The starting design is a 123-residue nanobody (VHH) set against a bacterial HicB-like antitoxin domain-containing protein. All structures and effects described here are predicted, and none rests on a binding measurement. Numbering is sequential along each chain and follows no antibody scheme.

Target sequence: MHYPIIIEWGDERTATGIQIPDIPGAVTAGDTFEEAYDAAIEIAQILLQQMETHGLDIPVPTSVSEHRGNPEFSGKGWGMLTI

Starting design: QVQLVESGGGLVQAGGSLRLSCAASGRGSKHWVLAWFRQAPGKEREFVAAVDWRGSTEYADSVKGRFTISRDNAKNTVFLQMNSLKPEDTAVYYCAANLSASLSGLATGVYYWGQGTQVTVSS

This is the structural model for those sequences.
Amino acid sequence: MHYPIIIEWGDERTATGIQIPDIPGAVTAGDTFEEAYDAAIEIAQILLQQMETHGLDIPVPTSVSEHRGNPEFSGKGWGMLTI
Amino acid sequence: QVQLVESGGGLVQAGGSLRLSCAASGRGSKHWVLAWFRQAPGKEREFVAAVDWRGSTEYADSVKGRFTISRDNAKNTVFLQMNSLKPEDTAVYYCAANLSASLSGLATGVYYWGQGTQVTVSS
């Protein structure tokens, strides 16, 4: 599964943030991108497993292009998270 | 390994104050949402308050105006200042960590839990 991620780049004084728009509540932060990304993998895996265990539909990954018109995400970085 | 170490519980008279502390450690813990829950005898565990790493907070209606959650990011420690305590505040108070960095993640229910500290409010 390849989910798009929204990246808010940090610097020496601010954390880097990562959000997975297709997975509600999957918002993480880290002092580095790698810390935020590892946290995003961990929370996504837990949340998707809980959905499977409860018989819920797994969110179908969207594309970056589906989100580019959303003003909430304007000016953000984009990446992909493979689970 | 994740650790949540609580302190500050005890016995206090009604109308009094008490301050709880919880030190969080573990990979990624600096940016977790930290929270307090409580469980009175014979009742379900209930949410009390949460704070994210940027200082945004959320409170249960039953404690608004009396309890204040705060956070020292340098020590990765969350505090609960409890004022105007009532006998109905008697409970085991649990420190909890949500893996999300946002208060929106509270609804996910993904928590690490502390051992709990007893708070007893006598009349």

The binder's CDR3 lies between a target strand and a target helix. On the strand side, S100 hydrogen-bonds to the backbone of target G25 and V27, A101 pairs backbone to backbone with V27, and S102 rests against that valine. On the helix side, binder L99 meets target E42 and I43, V110 meets I46, and T108 sits between L47 and the loop residue G25.

In CDR1, binder R27 and K30 form salt bridges with target D38 and D31, respectively. Binder H31 and, from CDR2, W53 cover the small target residues A15 and A29, with H31 also reaching G30.

## Trial 1: A101S+V110T

The binder with A101S+V110T is predicted to be a weaker hit than the starting design. S101 keeps alanine's contacts and adds a hydrogen bond to the backbone of target A29. T110 trades valine's nonpolar contact with target I46 for a hydrogen bond to Q50. The new bonds may not repay the cost of taking hydroxyls out of water, though the two substitutions cannot be judged separately. Neither is kept.

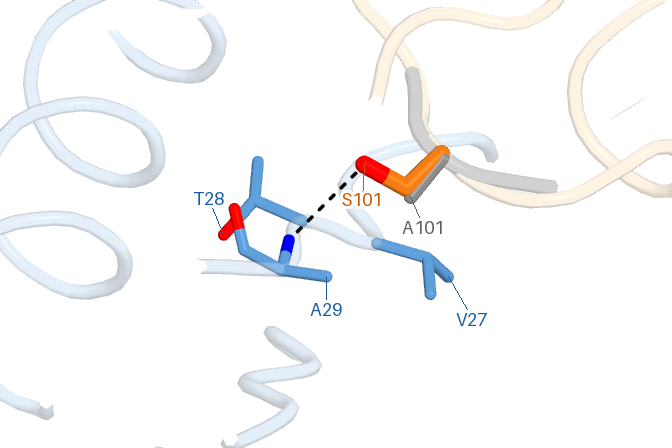
A101S beside target V27, T28 and A29, with the old side chain in gray, the new one in orange and target residues in blue. Throughout, dashed lines are the polar contacts of just the one model drawn; the description keeps to bonds found in a majority of the models.

## Trial 2: L99F

For this binder, L99F is predicted to hinder binding severely. Leucine fits against E42 and I43 on the target helix, but with phenylalanine the binder has no reliable placement. A rigid, wider ring probably cannot fit the same space. L99 stays.

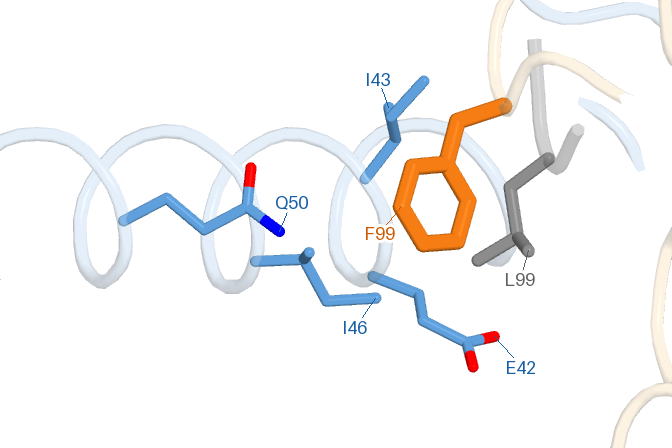
L99F with target E42, I43, I46 and Q50.

## Trial 3: T108F

The T108F change is about neutral for predicted binding. Threonine touches target G25 and L47, whereas the ring keeps G25, leaves L47 and reaches P24. This position seems to have room for bulk, but the exchange of contacts brings no gain, and T108 stays.

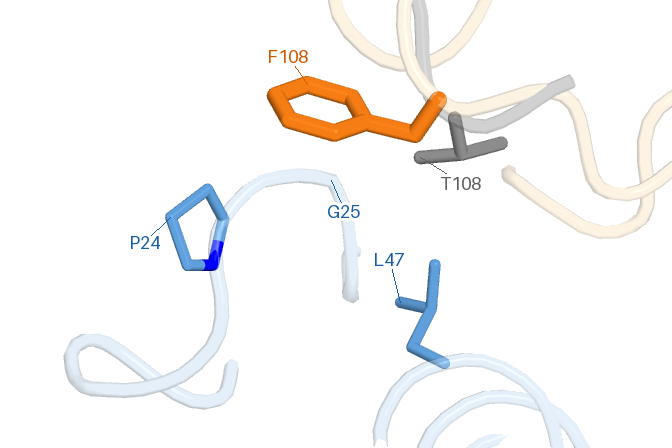
T108F with target P24, G25 and L47.

## Trial 4: K30V

The predicted effect of K30V on binding is negative. The binder's lysine forms a salt bridge with target D31, while the short, uncharged valine makes no lasting contact. Losing that charge pair is the likely cost, and K30 is retained.

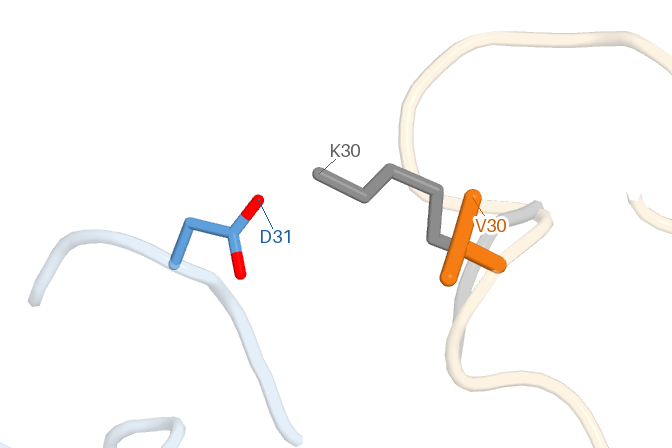
K30V with target D31.

## Trial 5: S102G

Against the best design so far, S102G is predicted to leave the nanobody a poorer binder. Serine leans on target V27, and glycine has no side chain to do so. Glycine may also loosen the loop right beside its backbone pairing with the target strand. S102 stays.

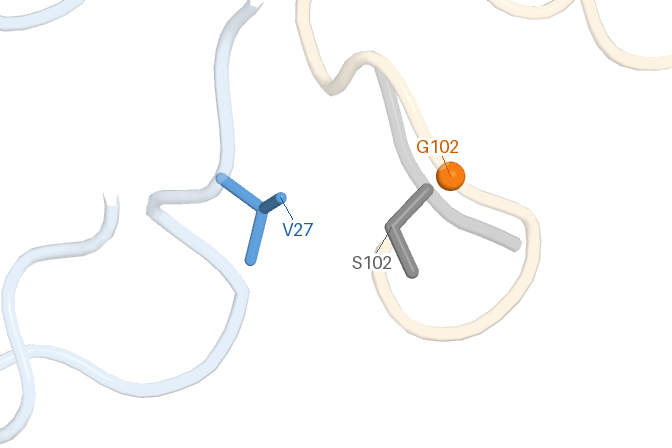
S102G with target V27.

## Trial 6: S104W+V110Q

Modelling S104W+V110Q suggests much poorer binding to the target. Beforehand, binder S104 only grazes target G25 and V27, and V110 lies against I46. Afterwards the complex has no dependable arrangement. Tryptophan could crowd the strand, or glutamine could be too polar for the isoleucine, and this trial cannot tell which matters. Both are dropped.

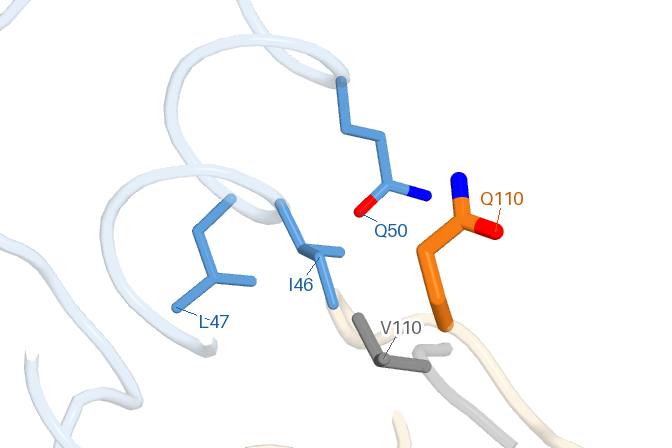
V110Q with target I46, L47 and Q50.

## Trial 7: G105R

The binder with G105R is predicted to be a far weaker hit than the best design so far. Glycine just brushes target G25, and with arginine the binder finds no settled position. There may be no room for a long side chain, or the loop may need a backbone shape that glycine adopts most easily. G105 stays.

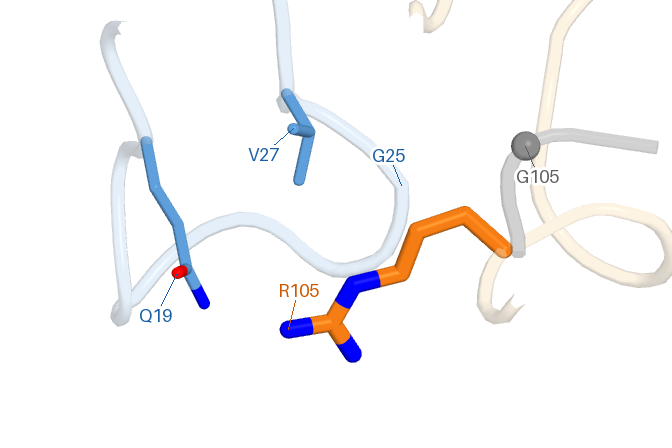
G105R with target Q19, G25 and V27.

## Trial 8: W53Y

For this binder, W53Y is predicted to help binding. Tyrosine covers target A15 and A29 just as tryptophan does, so the contacts alone do not explain the gain. The smaller ring may sit more comfortably over these short side chains. W53Y is carried forward in the new best design so far.

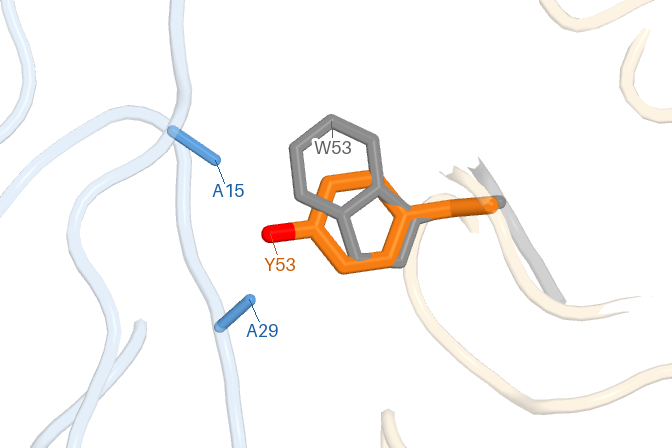
W53Y with target A15 and A29.

## Trial 9: L99W+A101M

The L99W+A101M change hurts predicted binding badly. In the best design so far, L99 touches target I43, while A101 pairs with the V27 backbone and lies against T28. With both enlarged, no trustworthy complex emerges. Tryptophan fits the pattern of phenylalanine at position 99, but methionine could also be crowding the strand. Neither is kept.

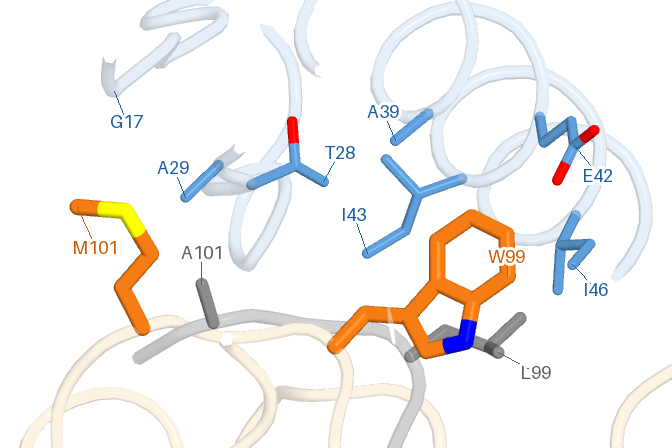
L99W+A101M with target G17, T28, A29, A39, E42, I43 and I46.

## Trial 10: A101I+V110I

The predicted effect of A101I+V110I on binding is strongly negative. Binder A101 sits close against target V27 and T28, and V110 touches I46 and L47. With the isoleucines, the binder's placement becomes uncertain. Both sites stay nonpolar, so size or shape is the likelier problem. Position 101 grows more, but its share of the loss is not isolated. Both substitutions are discarded.

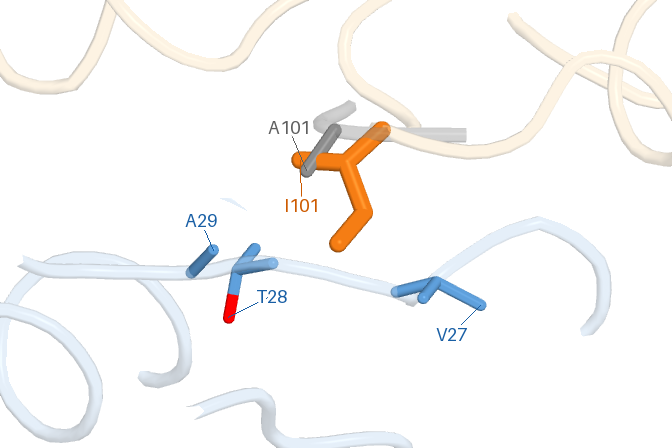
A101I with target V27, T28 and A29.

## Trial 11: G28R

Against the best design so far, G28R is predicted to make the nanobody a better binder. The CDR1 glycine has no regular target partner. Arginine lies along target D38 and A39 and forms a salt bridge with E42. Its length and positive charge suit this acidic stretch of helix, which probably accounts for the gain. G28R is carried forward alongside W53Y.

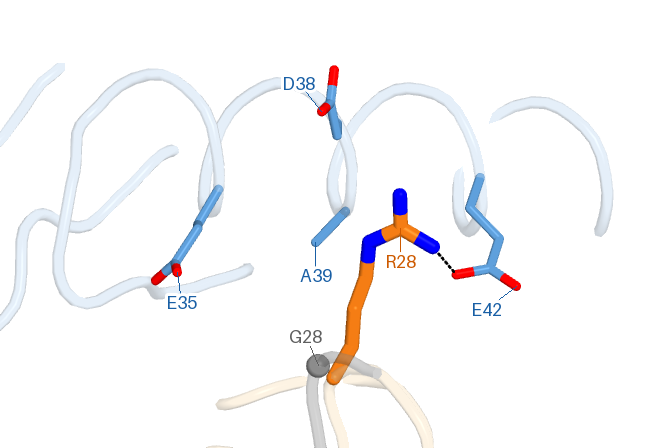
G28R with target E35, D38, A39 and E42.

## Trial 12: S100T+T108S

Modelling S100T+T108S suggests poorer binding to the target. T100 preserves serine's hydrogen bonds to the backbone of target G25 and V27. S108, lacking threonine's methyl group, goes from firm contact with G25 and L47 to skimming those residues and P24. Looser packing there is a plausible cause, although the added methyl at position 100 could also contribute. Neither is kept.

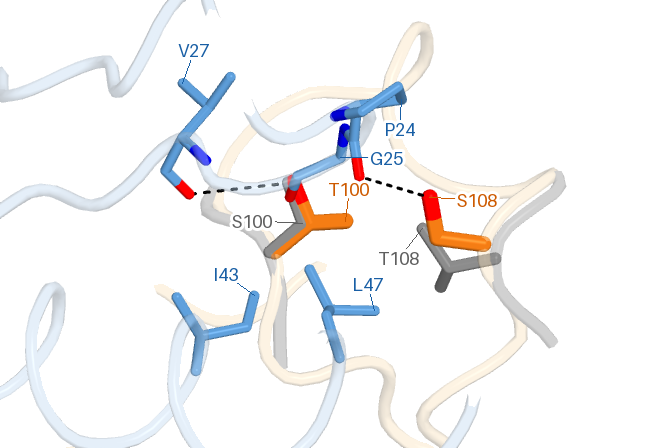
S100T+T108S with target P24, G25, V27, I43 and L47.

## Trial 13: L99M

The binder with L99M is predicted to be a hit comparable to the best design so far. Leucine touches target I43, and methionine extends to E42 and I46 as well. Its flexible chain seems to fit where an aromatic ring does not, but the broader contact yields no clear benefit. L99 stays.

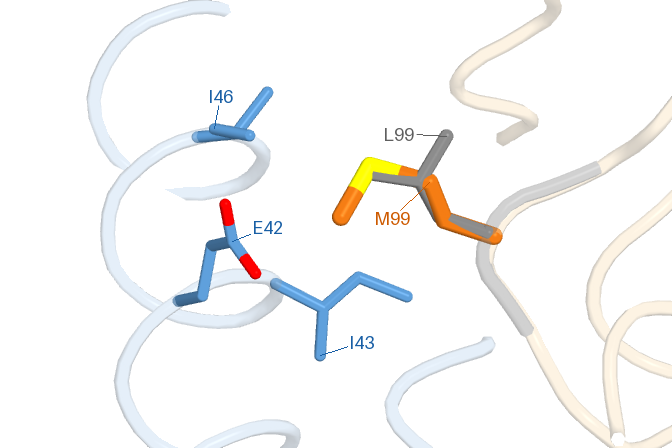
L99M with target E42, I43 and I46.

## Trial 14: T108V

For this binder, T108V is predicted to be roughly binding-neutral. Valine has threonine's shape without the hydroxyl, and it touches target P24 in place of G25 and L47. Together with T108F, this suggests that the hydroxyl is dispensable and that several ways of packing here serve about equally well. T108 is retained.

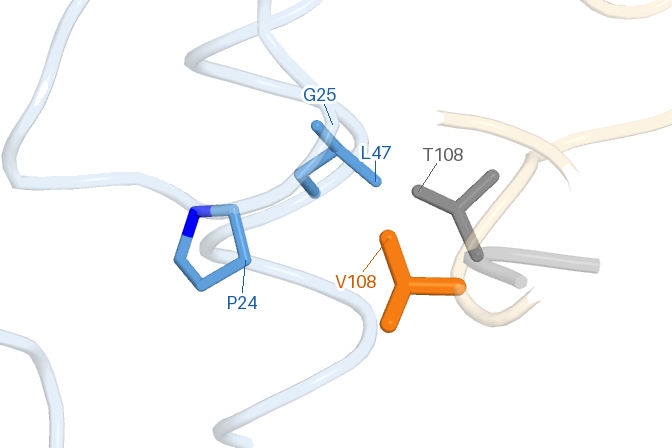
T108V with target P24, G25 and L47.

## Trial 15: S29L

The S29L change leaves predicted binding about the same. Neither serine nor leucine engages the target steadily, but neighbouring contacts shift. Binder R28 loses its hold on target D38, A39 and E42, and binder R27 takes over the E42 salt bridge. Binder H31 also comes against target D31 and hydrogen-bonds to it. These gains and losses may cancel. S29L is not kept.

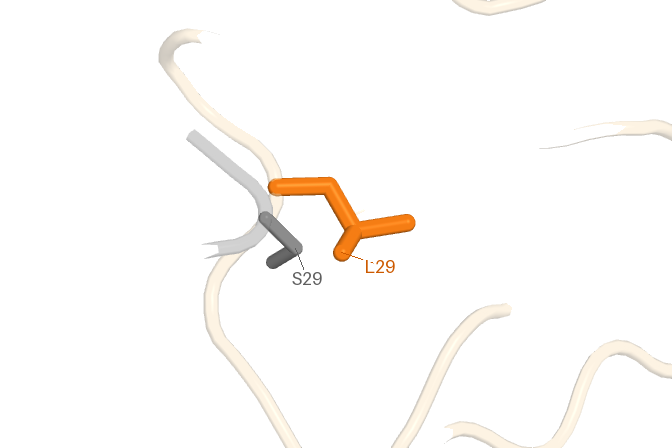
S29L, with no target residue close enough to be drawn.

## Trial 16: W32R+S104T

The predicted effect of W32R+S104T on binding is positive. W32 has no stable target contact, while R32 comes just within reach of target E42. T104, like serine, only lightly meets target G25 and V27. Elsewhere, binder L99 gains contact with target I46, and T108 loses G25. Extra positive charge near the acidic helix or a slight resettling of CDR3 could be responsible, but the contacts give no clear explanation and neither substitution is tried alone. Both are carried forward.

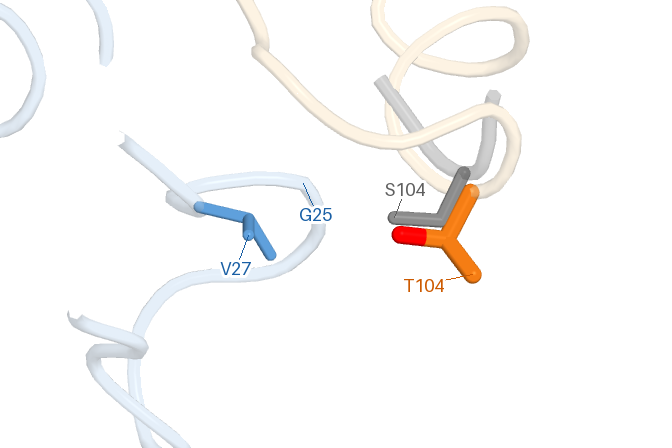
S104T with target G25 and V27.

## The final design

The best design overall carries G28R+W32R+W53Y+S104T. It is predicted to bind far better than the starting design, and its interface is modelled with confidence.

Final design: QVQLVESGGGLVQAGGSLRLSCAASGRRSKHRVLAWFRQAPGKEREFVAAVDYRGSTEYADSVKGRFTISRDNAKNTVFLQMNSLKPEDTAVYYCAANLSASLTGLATGVYYWGQGTQVTVSS

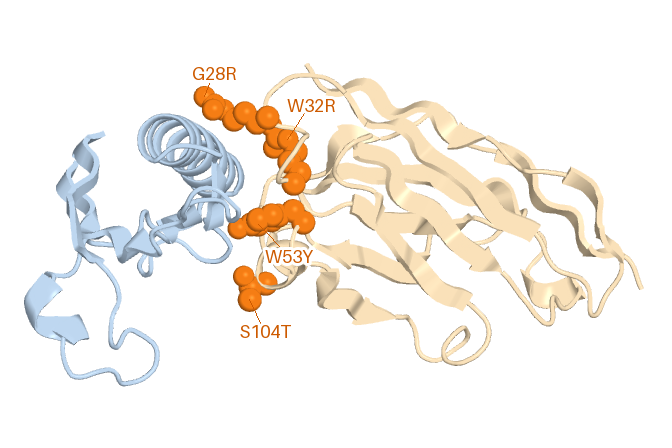
The whole final complex, with the target in pale blue, the binder in pale orange and side chains that differ from the start as orange spheres.

## What this target wants

The predictions favor a compact CDR3 fitted between the target's strand and helix. In the final design, binder S100 and A101 hydrogen-bond to the target backbone around G25 and V27, and S102 supplies a small side chain against V27. Position 99 faces target I43, I46 and L47 and does best with a nonpolar, non-aromatic residue, either leucine or methionine. Position 108 is more permissive, accepting threonine, valine or phenylalanine.

Around this core, the predictions favor positive side chains that reach the target's acidic residues. Binder R28 pairs with E42 and K30 with D31, and the unchanged R54 pairs with E8 in the final model. Target A15 and A29 are covered by rings from binder H31 and Y53, with tyrosine preferred to tryptophan.

The predictions argue against an aromatic ring at binder position 99, arginine in place of G105, and giving up the K30 charge or the S102 side chain. Every variant that alters A101 or V110 also fares worse, as does the one with tryptophan at 104. Those results all come from paired substitutions, so they are grounds for caution rather than firm rules about any one position.